Researcher: This site mixes exposed hydrophobic side chains with arginines and aspartates, so an antibody has to cover a greasy surface while accommodating the charges around it. The target is the molybdopterin synthase sulfur carrier subunit from Mycobacteriaceae.

Target: MTQVSDESAGIQVTVRYFAAARAAAGAGSEKVTLRSGATVAELIDGLSVRDVRLATVLSRCSYLRDGIVVRDDAVALSAGDTIDVLPPFAGG

Starting antibody Fv: VH: EVQLQQSGAELVRPGALVKLSCKASGFTLSDVMMHWVKQRPEQGLELIGWILSEVNILIYDPKFQDKASITADTSSNTAYLQLSSLTSEDTAVYYCARLSKLGLQYWGQGTTLTVSS VL: DIKMTQSPSSMSASLGESVTITCKASRDIGDLVSWYQQKPWKSPKTLIYYADKLEDGVPSRFSGSGSGQDYSLTISSLESDDTATYYCLQDQSMLLTFGSGTKLELK

Here is the predicted structure of the unmutated complex.
């Protein structure tokens, strides 16, 4: 069952992919439309179902919302948010 | 409000080591990507590297990898840039800056380092 | 590594004129470009983000445009306060890269 939605009723966020996440996603960034009230967890889940390779990388990533580390992925997104996807790195 | 306060100007001799600081207020420094940027006199801006200490990520531009050491102290909410084996090429203004969705939105006032024999 | 080729390196223009500064990325950067103004002895200030979004408090005579690899900053109706050096920045990669800068002087 396809859910009918008005694009003006959802929210749009920008996802930026770094390093291995960029390679797995096939792009450096993308805009994602979500239901109003969607959480970071829902965004990550939605991205993960596209591709097993991407899902594997995303499971090991850290996330920032508007440049601040996401500690609780149940936090709701707002229109215009940017989510940074940072895979783990050696060093640090 | 968000502020980045950098340490004062330094005059040092070649071969020395210096540690510059960037104290953050209005946010938790360990939660953000904190960048260090170099600008030599009458020259452009160069990324040195950045740290996101909450998740133990530390990235250097390769040309600074043997020159610079970036650290952060969560108890003092302060980032540090250590520069070693100083030469005249290290004479520059050094900025700390916080990356947000708006690019490098928040900048410190800069610290002038002069390496003089 | 994403190289940002900025031009021109310097320019002169008169009050009230319009000028355009360009940056070309070595590959498609998906509008992840910001533009900065830097006055002597001051830290850079963000003017434009996401290629064409104006930072709060920045006069509307500043505008950004472009897509893919090619981006521009336009300053219309130049004022004396616009004398500065301007930089583009890409933030698509984990190593941010600046353009080389454009020094703008008013005649």

Numbering runs sequentially along each chain. Where does the antibody sit?

Modeller: All structures and binding outcomes here are computed, not measured. The heavy chain covers target Leu64, Val69, Leu86 and Phe89, and forms salt bridges with target Asp66 and Arg71. The light chain lies over target Arg16, Phe18 and Arg22. Each variant is compared with the best design so far, the incumbent.

Researcher: What does heavy-chain Arg98 to His do, in CDR-H3?

Modeller: Predicted binding is weaker, so Arg stays. Arg only grazes target Asp66 and Ile68, and His only grazes target Gly67. Such faint contacts do not explain the loss.

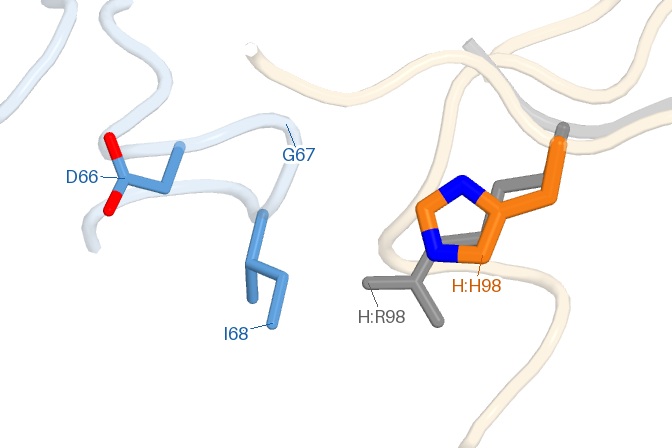
Heavy-chain Arg98 to His near target Asp66, Gly67 and Ile68, with the old side chain gray, the new one orange and target residues blue. Only one of the repeated predictions is pictured each time, with dashes for its possible hydrogen bonds; some don't hold up in repeat predictions, and the text doesn't count them.

Researcher: And next door, heavy-chain Leu99 to Ala?

Modeller: Computed binding goes up, and this becomes the incumbent. Leu brushes target Arg16 and Gly67, while Ala brushes only Gly67. The larger side chain contributes little contact, so trimming it may let the loop settle better.

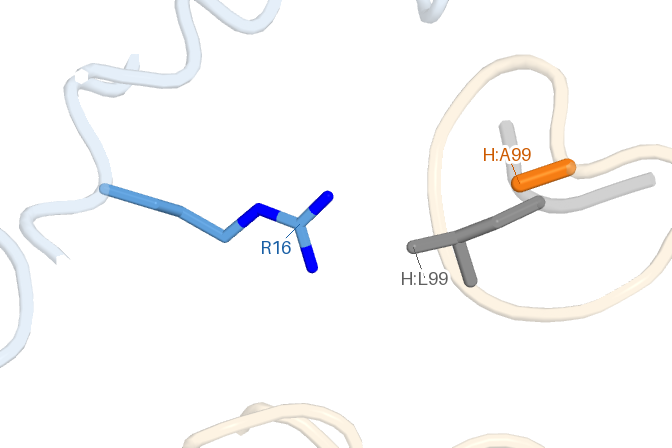
Heavy-chain Leu99 to Ala beside target Arg16.

Researcher: Suppose heavy-chain Asp31 to Glu, Val55 to Asp and Ile57 to Glu come with light-chain Asp91 to Arg.

Modeller: Predicted binding is far weaker, with no reliable pose, and the variant is dropped. In the incumbent, heavy-chain Val55 and Ile57 rest on target Ser62 and Leu86, while heavy-chain Asp31 and light-chain Asp91 pair with target Arg71 and Arg16 respectively. Charging hydrophobic contacts and facing one arginine with another are plausible costs, but neither is isolated.

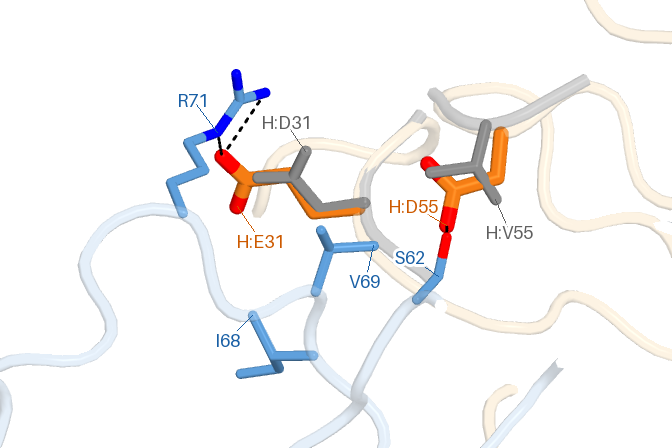
Heavy-chain Asp31 to Glu and Val55 to Asp, with target Ser62, Ile68, Val69 and Arg71.

Researcher: How about heavy-chain Asp31 to Phe alone, in CDR-H1?

Modeller: Computed binding hardly moves, so Asp remains. Phe trades the salt bridge with target Arg71 for packing against it, which may compensate. The backbone hydrogen bond to target Val69 survives.

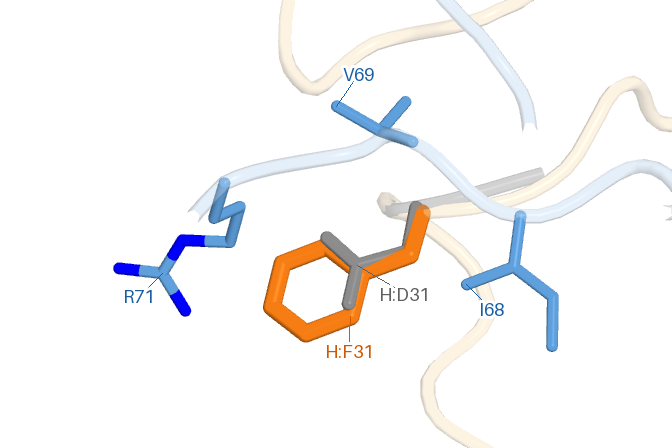
Heavy-chain Asp31 to Phe near target Ile68, Val69 and Arg71.

Researcher: What about heavy-chain Asp31 to Tyr and Leu52 to Asp, plus light-chain Tyr50 to Arg and Asp91 to Ala?

Modeller: These are predicted to weaken binding greatly and are discarded. No dependable pose emerges. They remove the side chains that pair with target Arg71 and Arg16, pack on target Leu64 and Val69, and hydrogen-bond to target Thr82. Burying Asp where heavy-chain Leu52 sat could be costly, though the blame cannot be apportioned.

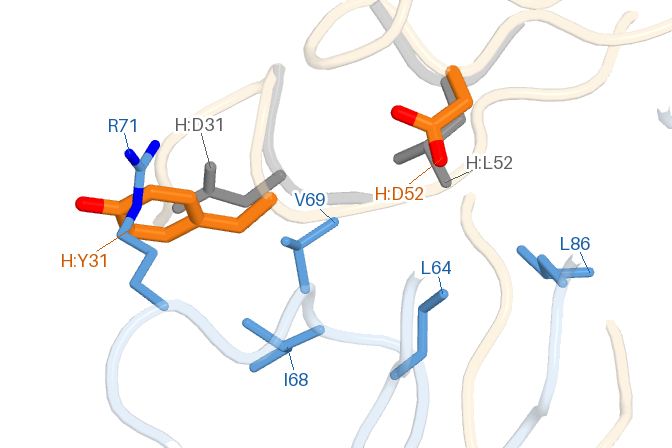
Heavy-chain Asp31 to Tyr and Leu52 to Asp, laid onto the earlier design's pose, with target Leu64, Ile68, Val69, Arg71 and Leu86.

Researcher: Back in CDR-H3, what follows from heavy-chain Leu102 to Ile?

Modeller: Predicted binding is stronger, and Ile is carried forward. Leu scarcely reaches target Arg16, whereas Ile packs against it. Branching closer to the backbone probably suits this spot, since arginine offers a nonpolar stem as well as a charge.

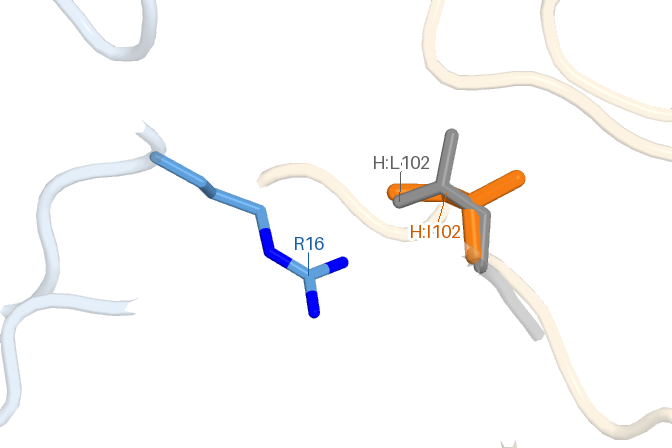
Heavy-chain Leu102 to Ile beside target Arg16.

Researcher: And light-chain Gly30 to Tyr, in CDR-L1?

Modeller: Predicted binding is about the same, and Gly stays. Gly skims target Ser29, while Tyr lies across target Ala27, Gly28 and Ser29. Covering these small residues evidently brings no net benefit.

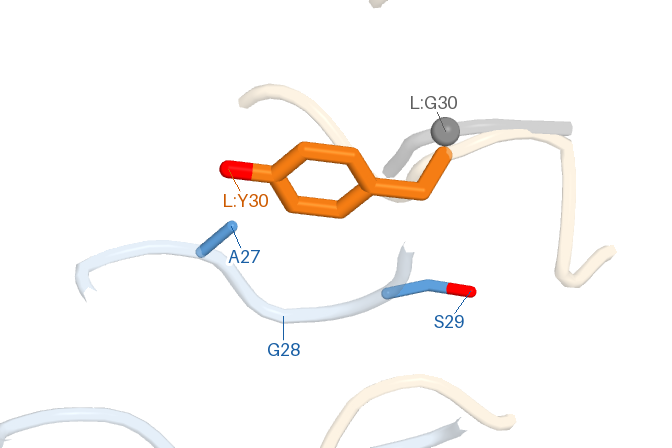
Light-chain Gly30 to Tyr with target Ala27, Gly28 and Ser29.

Researcher: Take heavy-chain Asp31 to Glu, Met33 to Ile and Lys101 to Arg, with light-chain Tyr50 to Phe.

Modeller: Computed binding goes down, so the incumbent holds. Much is preserved: the new Glu pairs with target Arg71, Ile packs on target Leu64, and Arg keeps the links to target Asp66 and Gly80. New polar contacts even appear. Phe, however, lacks the hydroxyl that bonds to target Thr82, one possible cause among the combined mutations.

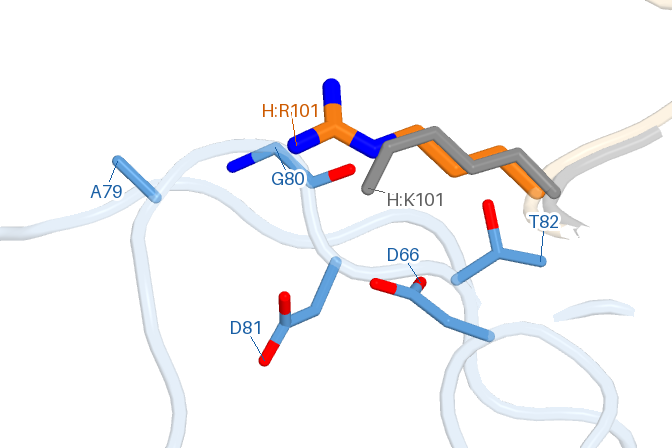
Heavy-chain Lys101 to Arg with target Asp66, Ala79, Gly80, Asp81 and Thr82.

Researcher: What happens with heavy-chain Arg98 to Phe?

Modeller: Computed binding is essentially unchanged, and Arg is retained. Phe gives up the glancing contacts with target Asp66 and Ile68 and makes no lasting ones. Lost positive charge alone therefore seems unable to explain the His result.

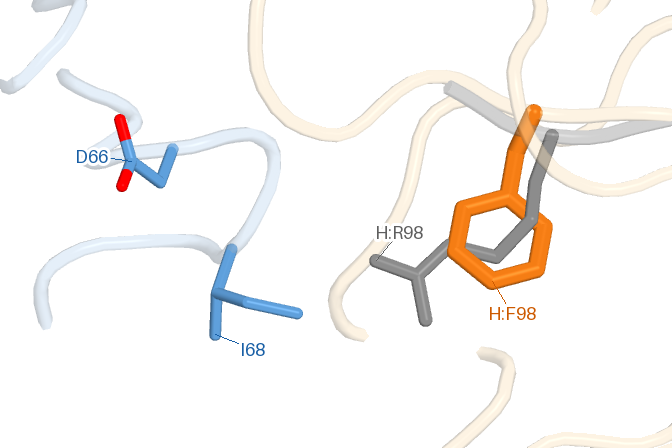
Heavy-chain Arg98 to Phe near target Asp66 and Ile68.

Researcher: Now consider light-chain Val33 to Leu, Gln92 to Phe, Ser93 to Asp and Met94 to Glu.

Modeller: The set is predicted to strengthen binding and becomes the incumbent. In CDR-L3, Glu94 keeps Met's packing on target Phe18, reaches target Phe89 and forms a salt bridge with target Arg22. Phe92 keeps Gln's contact with target Gly28 and adds packing and a backbone hydrogen bond to Arg22. Light-chain Asp93 only brushes that arginine, and position 33 has no stable target contact before or after. Light-chain Arg27 also stops sitting close to Arg22, presumably easing repulsion. Better accommodation of Arg22 is the likely explanation, but the credit belongs to the group.

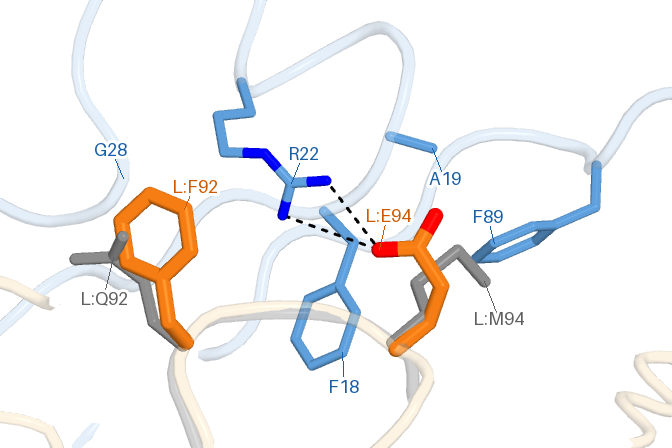
Light-chain Met94 to Glu and Gln92 to Phe, with target Phe18, Ala19, Arg22, Gly28 and Phe89.

Researcher: And light-chain Leu32 to Phe?

Modeller: Predicted binding stays level, so Leu is kept. Phe still packs on target Arg16 and adds target Ser29. Losses elsewhere may offset that: heavy-chain Ser100's backbone bond to target Gly67, heavy-chain Ile102's packing on Arg16, and light-chain Tyr50's packing on target Thr14.

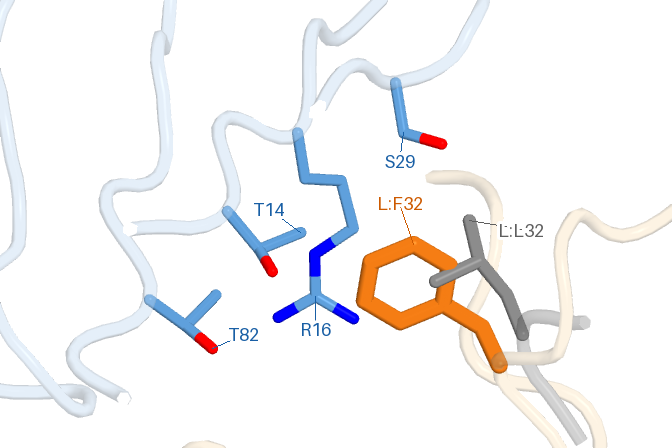
Light-chain Leu32 to Phe with target Thr14, Arg16, Ser29 and Thr82.

Researcher: What if heavy-chain Ala99 goes back to Leu?

Modeller: The reversal is predicted to weaken binding, and Ala stays. Leu again brushes target Arg16, which loses heavy-chain Ile102's packing and its backbone hydrogen bond with light-chain Asp91. The heavy-chain Ser100 bond to target Gly67 also goes. Although light-chain Asp93 gains a salt bridge with target Arg22, bulk here appears to unsettle the neighbours.

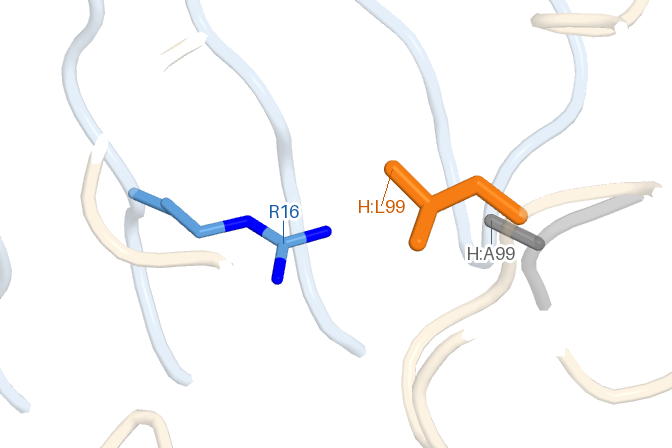
Heavy-chain Ala99 to Leu beside target Arg16.

Researcher: How do heavy-chain Ser30 to Ala and Ile102 to Ala fare with light-chain Leu32 to Phe and Asp91 to Thr?

Modeller: Computed binding is similar, and none is adopted. Heavy-chain position 30 stays out of contact. Target Arg16 loses the Ile packing and the Asp salt bridge, but Thr hydrogen-bonds to it, and Phe spans target Thr14, Arg16 and Ser29. Light-chain Asp93 again pairs with target Arg22. The Arg16 salt bridge thus seems replaceable in this combination.

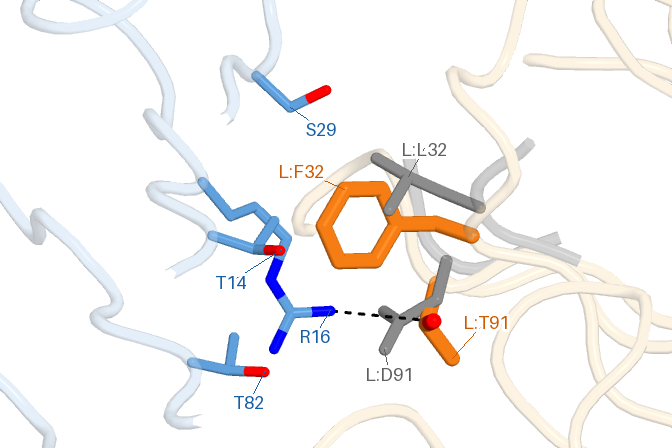
Light-chain Leu32 to Phe and Asp91 to Thr, with target Thr14, Arg16, Ser29 and Thr82.

Researcher: What about heavy-chain Val32 to Phe, Ile59 to Arg and Ser100 to Gly, with light-chain Gly30 to Ser?

Modeller: Predicted binding is weaker, leaving the incumbent in place. Phe packs on target Gly67 and Ile68, which Val only skims. Arg keeps the contact with target Phe89 and bonds to the backbone of target Pro87. But the backbone bond from position 100 to Gly67 disappears, heavy-chain Ile57 leaves Phe89, and light-chain Tyr50 loses target Thr14 and Thr82. Those losses may outweigh the gains.

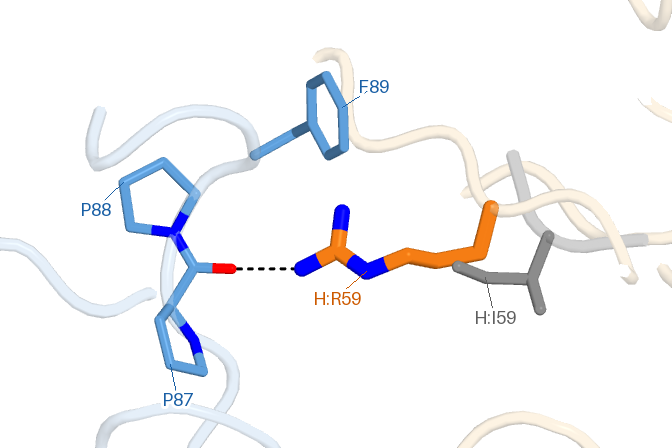
Heavy-chain Ile59 to Arg with target Pro87, Pro88 and Phe89.

Researcher: And light-chain Gly30 to Ser by itself?

Modeller: Computed binding shows no real change, so Gly remains. Both residues merely graze target Ser29, suggesting that the previous loss comes from the heavy-chain mutations.

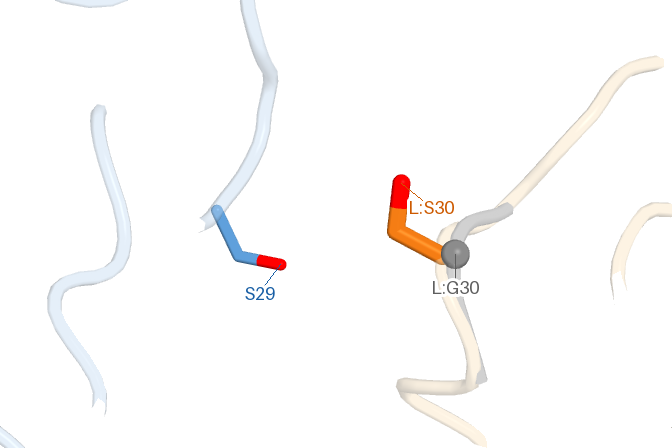
Light-chain Gly30 to Ser beside target Ser29.

Researcher: Which design is best overall?

Modeller: The one carrying heavy-chain Leu99 to Ala and Leu102 to Ile, plus light-chain Val33 to Leu, Gln92 to Phe, Ser93 to Asp and Met94 to Glu. Its predicted binding is far stronger than the start's, with a confidently modelled interface.

Final design: VH: EVQLQQSGAELVRPGALVKLSCKASGFTLSDVMMHWVKQRPEQGLELIGWILSEVNILIYDPKFQDKASITADTSSNTAYLQLSSLTSEDTAVYYCARASKIGLQYWGQGTTLTVSS VL: DIKMTQSPSSMSASLGESVTITCKASRDIGDLLSWYQQKPWKSPKTLIYYADKLEDGVPSRFSGSGSGQDYSLTISSLESDDTATYYCLQDFDELLTFGSGTKLELK

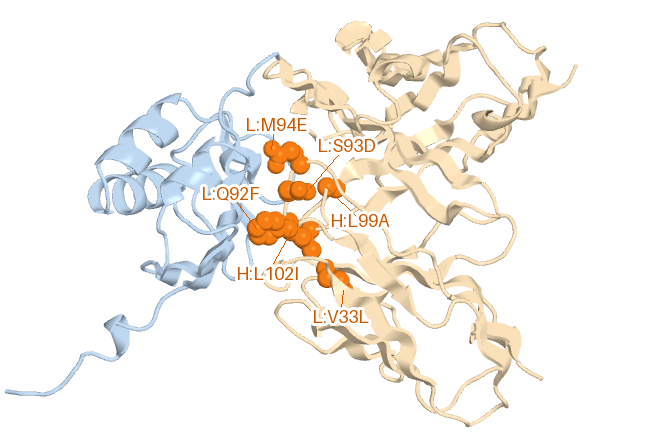
The whole final complex, with the target pale blue, the binder pale orange and side chains that differ from the start as orange spheres.

Researcher: So what does this target want from a binder?

Modeller: The predictions favor hydrophobic heavy-chain residues at 33, 52, 57 and 59 over target Leu64, Val69, Leu86 and Phe89. Around them, heavy-chain Asp31 and Glu54 meet target Arg71, heavy-chain Lys101 meets target Asp66, and light-chain Tyr50 bonds to target Thr82, although Phe also serves at heavy-chain 31.

They favor giving target arginines both packing and a polar partner: heavy-chain Ile102 with light-chain Leu32 and Asp91 for Arg16, and light-chain Phe92 with Glu94 for Arg22. Heavy-chain 99 does better small, while enlarging light-chain 30 or 32 gains nothing. Avoid Leu at heavy-chain 99 and His at 98. On the less certain evidence of combined mutations, also avoid acids on the hydrophobic patch, positive charge facing target Arg16, and losing the hydroxyl of light-chain Tyr50.